Designing a minibinder against cytochrome c oxidase assembly factor 6

The target is cytochrome c oxidase assembly factor 6 from the green alga Chloropicon. Its site is mostly helical, combining a nonpolar stretch near the N-terminus, several arginines and a cluster of aromatic side chains.

Target sequence: MTVEEVKQFARRKGRRACHDARDAFYKCLEDSGVPDWRRGDAVPRSCAKSRKAYESECPASWVVHFDQTYAHNKAVAQFLQEKVQQGGRRTS

The 89-residue starting binder: MSEVKREVERKVKRYKRQFRALRRLARRRRREGASKALDEEIEDRGDTLMERVMILMLELPEGITPEIKRILGRILMRINDILEELEAN

Computed backbone of the complex, before any changes:
């Protein structure tokens, strides 16, 4: 992004457009049955358009951050939902 | 390089203080509820600080440590969280 694009993004509430596009992409993932999608995974064909829009509306570093937060929140929610320790630690 | 680096460090310190002030306002809103005056102050300070942090990140000299980049990135995302919360009503 350029300095002028940053000023426009911050001043014109372009954040809302970015957030809406982000949410549309994540909704698409859930509607497509890919609840464990992570950054780096193939984007489902049915979500290619929403992914492209999301990447065009948001700064690239924000996309990285939001994708990491999405994956983290899904993993935490899955862990709590299972309520069972499957025996053993994961290391990585 | 050392003068440019010191200027960057001064800005980072200033923006951290401004973020802490913004965060105090956001915490007050959560405890005491929204008001027109409080919401306007949070939005104005948040928009201004976001612009400043984003511009600084674009203009960082190539010799800047990765830690400074990480600090600014975290501040930026936390500002966004506050402003997004404000917009959600």
């Amino acid at each position: 992004m350029t300095v002028e694009e940053v000023k426009q993004f911050a001043r014109r509430k372009g954040r809302r457009a970015c957030h809406d596009a982000r949410d549309a992409f994540y909704k698409c993932l859930e509607d497509s049955g890919v609840p464990d999608w992570r950054r780096g995974d193939a984007v489902p064909r049915s979500c290619a358009k929403s992914r492209k829009a999301y990447e065009s509306e948001c700064p690239a570093s924000w996309v990285v951050h939001f994708d990491q937060t999405y994956a983290h929140n899904k993993a935490v929610a899955q862990f709590l939902q299972e309520k069972v320790q499957q025996g053993g630690r994961r290391t990585s | 390089m050392s003068e440019v680096k010191r200027e960057v460090e001064r800005k980072v310190k200033r923006y951290k203080r401004q973020f802490r002030a913004l965060r105090r306002l956001a915490r007050r809103r959560r405890r005491e509820g929204a008001s027109k005056a409080l919401d306007e102050e949070i939005e104005d300070r948040g928009d201004t600080l976001m612009e400043r942090v984003m511009i600084l990140m674009l203009e960082l000299p190539e010799g800047i440590t990765p830690e400074i980049k990480r600090i600014l990135g975290r501040i930026l995302m936390r500002i966004n969280d506050i402003l997004e919360e404000l917009e959600a009503n």

The binder meets the site with its second and third helices. Each variant mutates the best design so far, the incumbent, and is compared with it. All structures and outcomes here are computational predictions, not experimental measurements.

The first variant pairs E43D in helix 2 with N80D in helix 3, and the modelled interface improves. The binder's Glu43 had no steady partner, whereas Asp43 forms a salt bridge with the target's Arg12. Asp80 keeps the asparagine's hydrogen bond to target His19 and its packing on Trp62. Both aspartates plausibly suit this arginine-rich surface, though their contributions cannot be separated. Both carry forward.

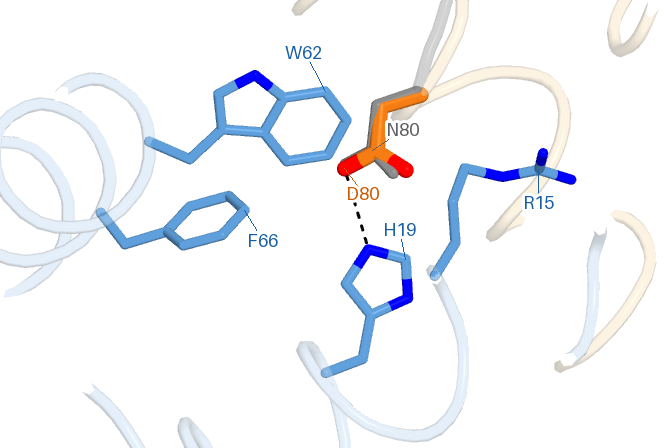
N80D beside target Arg15, His19, Trp62 and Phe66, with the old side chain gray, the new one orange and target residues blue. Dashes in these pictures mark polar contacts in a single prediction; only those that persist from model to model count as bonds in the text.

E84D with L86F, both in helix 3, ranks lower. Like the glutamate, Asp84 packs on the target's His19 and pairs with Arg22, and it no longer sits near the like charge of Asp23. Phe86 grazes target Arg12, where leucine had no steady contact. These contacts do not explain the decline.

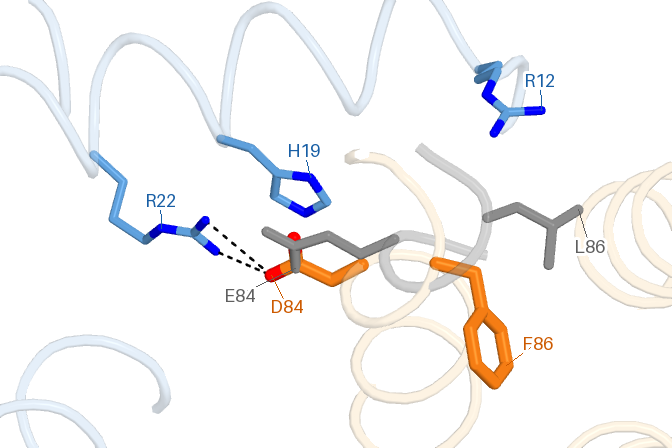
E84D and L86F with target Arg12, His19 and Arg22.

Combining M54I and L83F ranks far lower. In the incumbent, Met54 of helix 2 lies against the target's Met1, Val6 and Phe9, while Leu83 of helix 3 brushes Arg15. The variant cannot be placed on the target with confidence. Either the branched isoleucine or the bulky ring could be responsible.

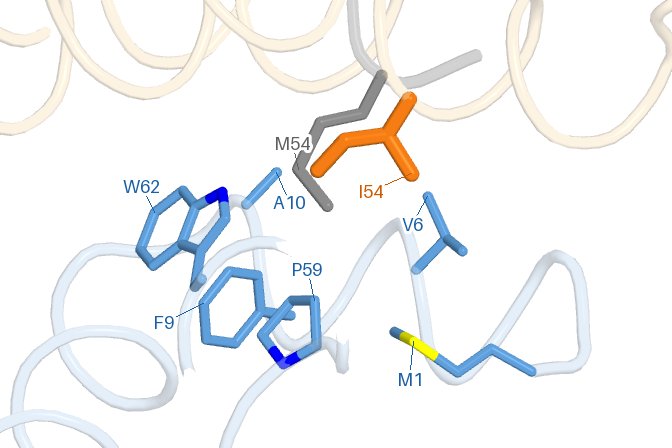
M54I with target Met1, Val6, Phe9, Ala10, Pro59 and Trp62.

I55V, in helix 2, leaves the ranking about level. Isoleucine rests on the target's Val3 and Lys7, while valine only skims Val6. A smaller nonpolar residue seems tolerable here, but the incumbent stays.

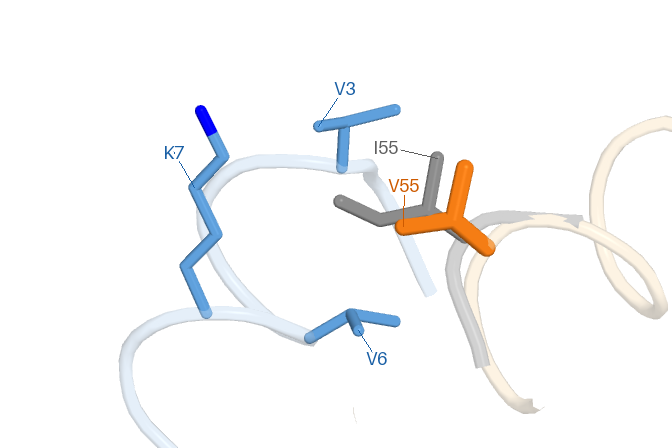
I55V with target Val3, Val6 and Lys7.

With M54A, the modelled interface deteriorates sharply. Alanine gives up methionine's packing on target Met1 and Phe9 and hardly reaches Val6. The binder's Met50, Ile55 and Leu58 lose contacts too, and a new salt bridge from its Asp47 to target Arg12 does not compensate. Met54 appears to seat this part of the helix.

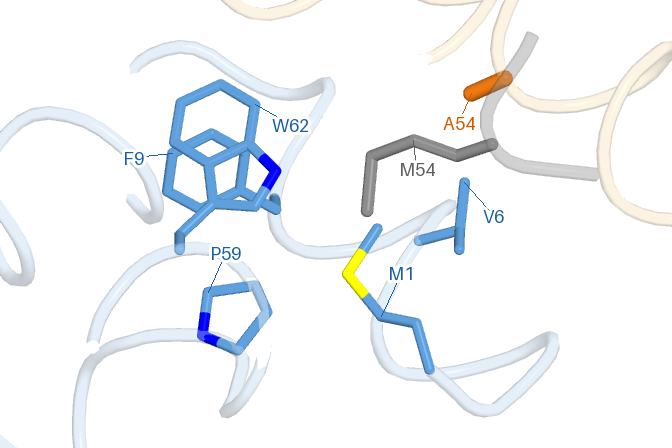
M54A with target Met1, Val6, Phe9, Pro59 and Trp62.

E51L in helix 2 plus M77W in helix 3 is predicted to weaken binding. Leu51 keeps the glutamate's contact with target Lys7 and adds Ala10, while Trp77 lies on Trp62 and His65 as methionine did. However, the binder's Ile55 and Leu58 lose packing at the target's N-terminus, so the new side chains may disturb the fit farther along.

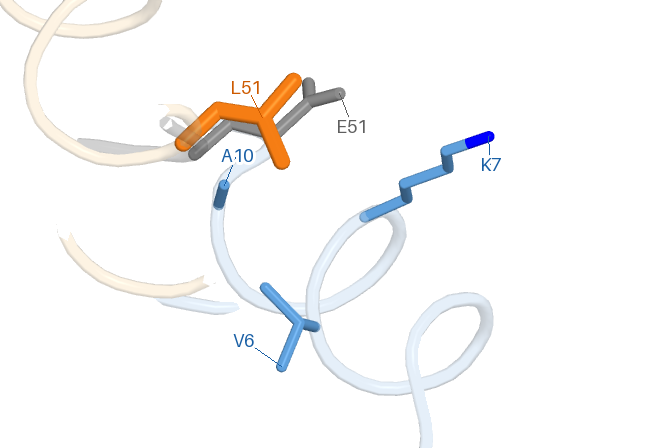
E51L with target Val6, Lys7 and Ala10.

The next variant, L58E with D80E, ranks much lower and yields no reliable binding mode. Leu58, in helix 2, had covered the target's Met1, Thr2, Val3 and Val6, a largely nonpolar patch that probably disfavors a charge. Lengthening Asp80 might also upset its hydrogen bond to target His19.

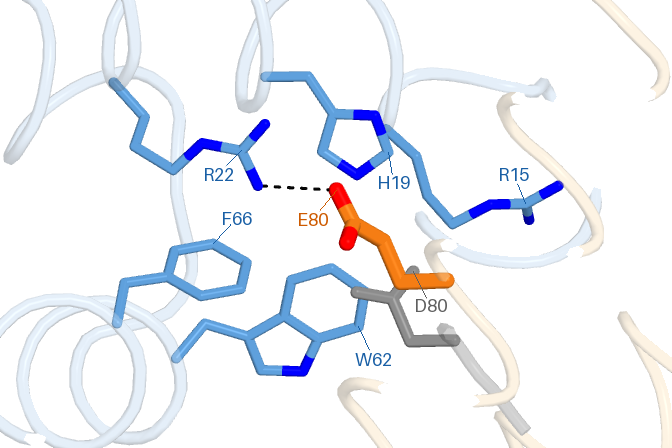
D80E with target Arg15, His19, Arg22, Trp62 and Phe66.

D43Y makes no appreciable difference to the ranking. The salt bridge to target Arg12 gives way to tyrosine packing on the same arginine. That side chain offers both a charge and a surface to lie against, and either seems to serve. Asp43 stays.

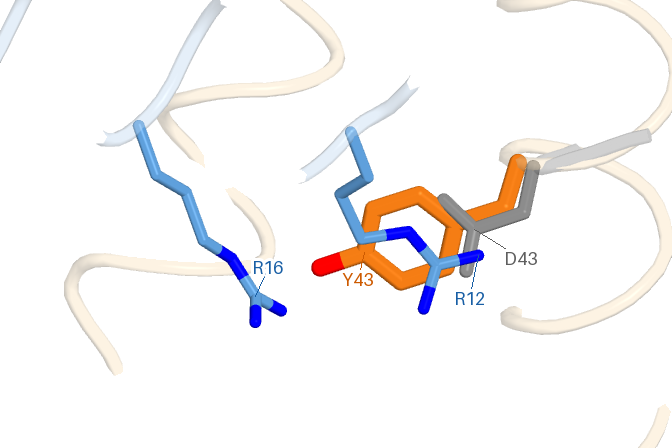
D43Y with target Arg12 and Arg16.

M54K is predicted to weaken binding. Lysine packs on the target's Phe9 and Ala10 and hydrogen-bonds to the Phe9 backbone, but leaves Met1 and Val6. The whole binder shifts, with its Asp47 trading target Arg15 for Arg12 and its Met50 coming off Trp62. The charged tip probably needs a polar partner that methionine's nonpolar seat does not offer.

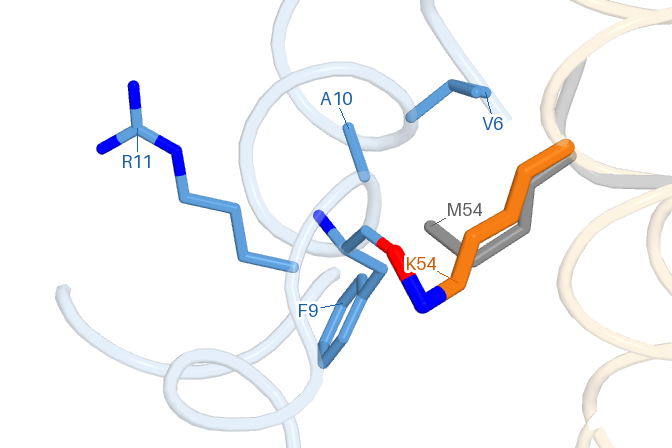
M54K with target Val6, Phe9, Ala10 and Arg11, the old binder laid onto the new pose.

D47E and M57E, both in helix 2, together rank higher. Glu47 keeps the aspartate's salt bridge to target Arg15, and also packs on Arg11 and hydrogen-bonds to the Arg12 backbone. The binder's Leu83 and Glu87 gain contacts with Arg15 too. Position 57 has no steady partner before or after. Glutamate's extra reach at 47 is a plausible explanation, but it is not tested alone. This variant becomes the incumbent.

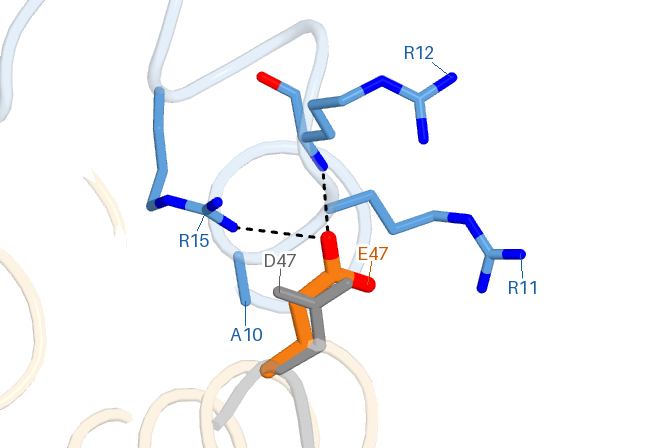
D47E with target Ala10, Arg11, Arg12 and Arg15.

The modelled interface deteriorates with L58Y and E84R. Tyr58 packs on target Met1 and hydrogen-bonds to its backbone, but loses leucine's contacts with Thr2 and Val3. Arg84 still touches target His19, yet replaces the salt bridge to Arg22 with a close approach of positive charges. Either could be costly.

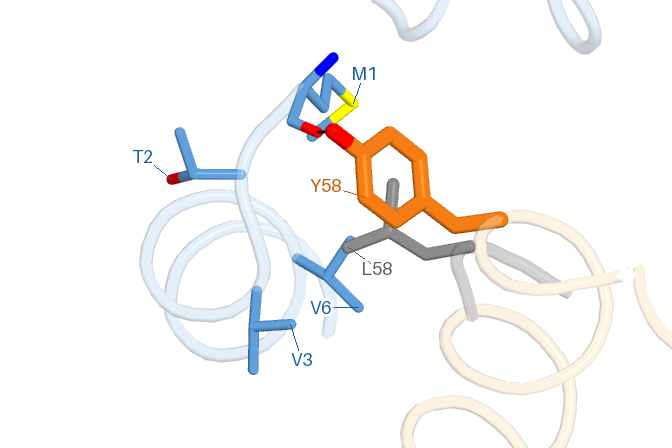
L58Y with target Met1, Thr2, Val3 and Val6.

I55D ranks far below the incumbent. Isoleucine's packing on target Val3 becomes a glancing contact with Val6, and the binder's Leu58 lets go of Thr2. Since valine was tolerated with similarly little contact, the likely problem is a charge beside nonpolar residues.

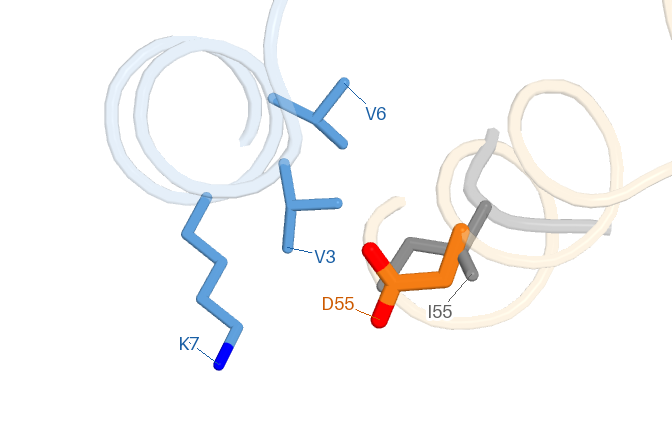
I55D with target Val3, Val6 and Lys7.

On its own, L58Y ranks lower. This time tyrosine keeps leucine's contacts with target Met1, Thr2 and Val3 while adding the hydrogen bond to the Met1 backbone. The contacts give no clear reason, though the rigid ring may fit less comfortably.

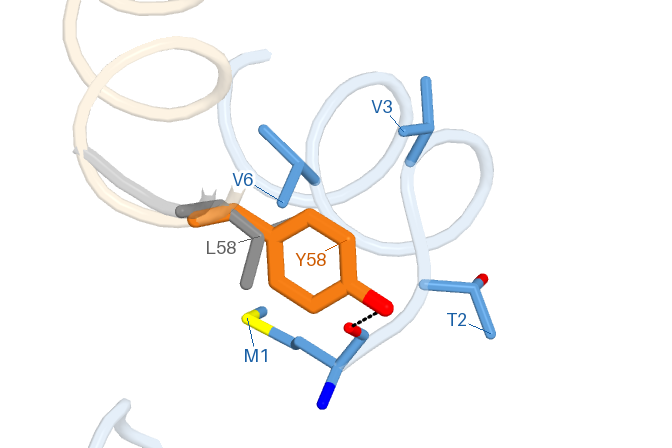
L58Y alone, with target Met1, Thr2, Val3 and Val6.

G73F, in helix 3, is predicted to strengthen binding. Glycine made no steady contact, whereas phenylalanine lies against the target's Ser61, Trp62 and His65. The ring probably fills unused space beside these residues, and replacing glycine may also steady the helix. Phe73 joins the incumbent.

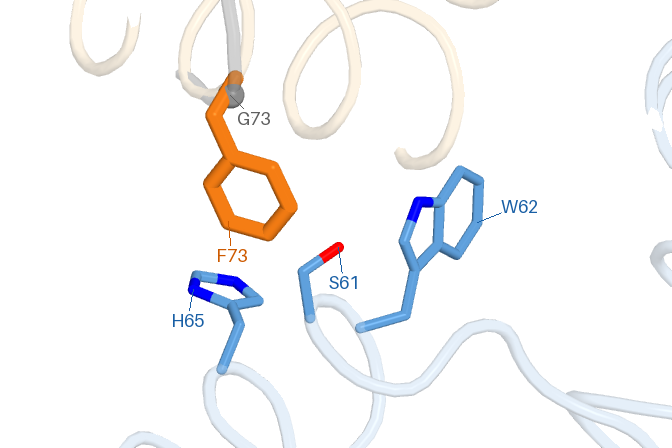
G73F with target Ser61, Trp62 and His65.

Under E51D and E87Y, the modelled interface deteriorates. Asp51 still touches target Lys7. In helix 3, Tyr87 keeps the glutamate's packing on target Arg12 and adds packing and hydrogen bonds with His19 and Arg16, the latter through its backbone. But the salt bridge to Arg15 disappears, and the binder's Leu58 loses target Val6. Those losses may outweigh the gains.

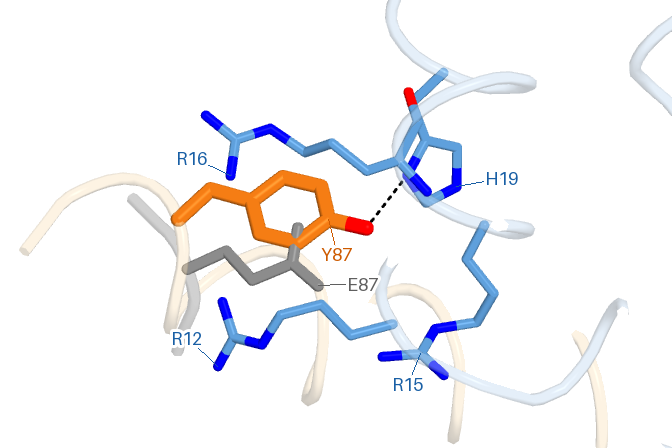
E87Y with target Arg12, Arg15, Arg16 and His19.

M54Y with L60A is predicted to weaken binding greatly. Tyr54 retains target Met1 and Val6 and hydrogen-bonds to Trp62, but lacks methionine's packing on Phe9. Binder position 60, in a loop, has no steady contact either way. The other substitutions at 54 cast suspicion on the tyrosine, although L60A could affect the binder's fold.

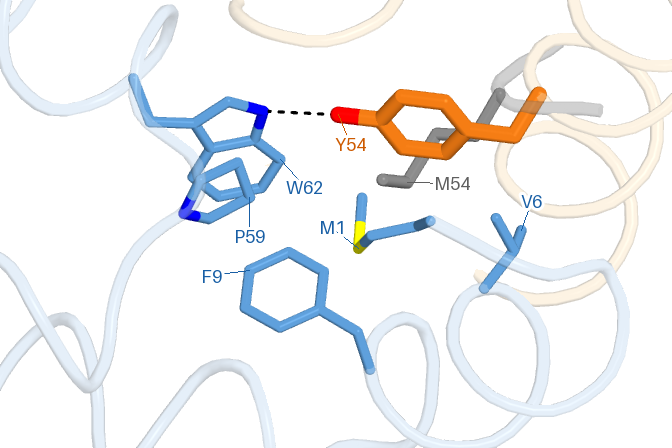
M54Y with target Met1, Val6, Phe9, Pro59 and Trp62.

M77R ranks lower. Methionine packs on the target's Trp62 and His65, while arginine keeps only His65. Farther away, the binder's Glu47 and Glu87 both lose their salt bridges to target Arg15. A charged side chain seems a poorer fit against these rings, and may disturb the rest of the interface.

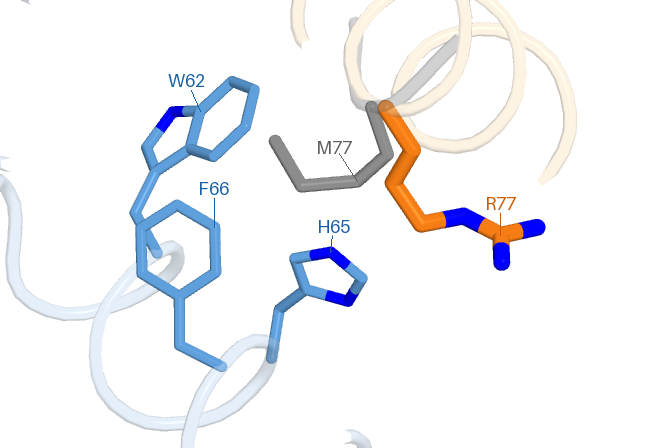
M77R with target Trp62, His65 and Phe66.

The best design overall carries E43D, D47E, M57E, G73F and N80D, and ranks far above the start with a confidently predicted interface.

Its sequence: MSEVKREVERKVKRYKRQFRALRRLARRRRREGASKALDEEIDDRGETLMERVMILELELPEGITPEIKRILFRILMRIDDILEELEAN

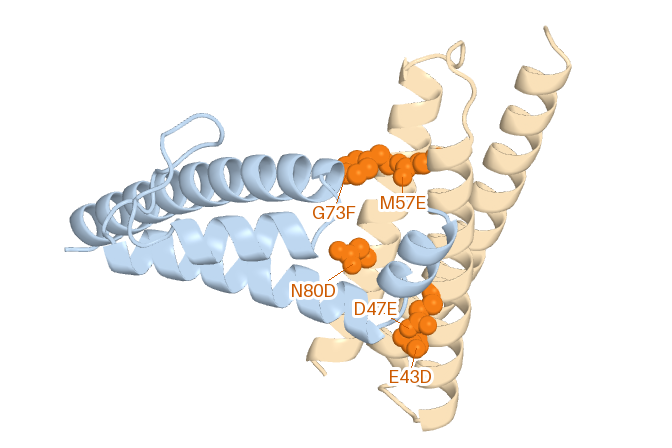
The final complex, with the target pale blue, the binder pale orange and side chains that differ from the start as orange spheres.

The predictions favor a binder that covers the target's N-terminal patch with nonpolar side chains: methionine at 54, isoleucine or valine at 55, and leucine at 58. Against the target's Trp62 and His65, they favor phenylalanine at 73 and methionine at 77, with the binder's Met50 also reaching Trp62. Acidic residues suit the polar part of the site. The binder's Glu47 and Glu87 pair with target Arg15, its Asp80 with His19 and its Glu84 with Arg22, while position 43 accepts aspartate or tyrosine against Arg12.

The predictions disfavor shrinking Met54, placing a charge at 54, 55 or 77, and enlarging Leu58 to tyrosine. Extra hydrogen bonds offer little protection when they come with lost packing or a broken salt bridge to the target's Arg15.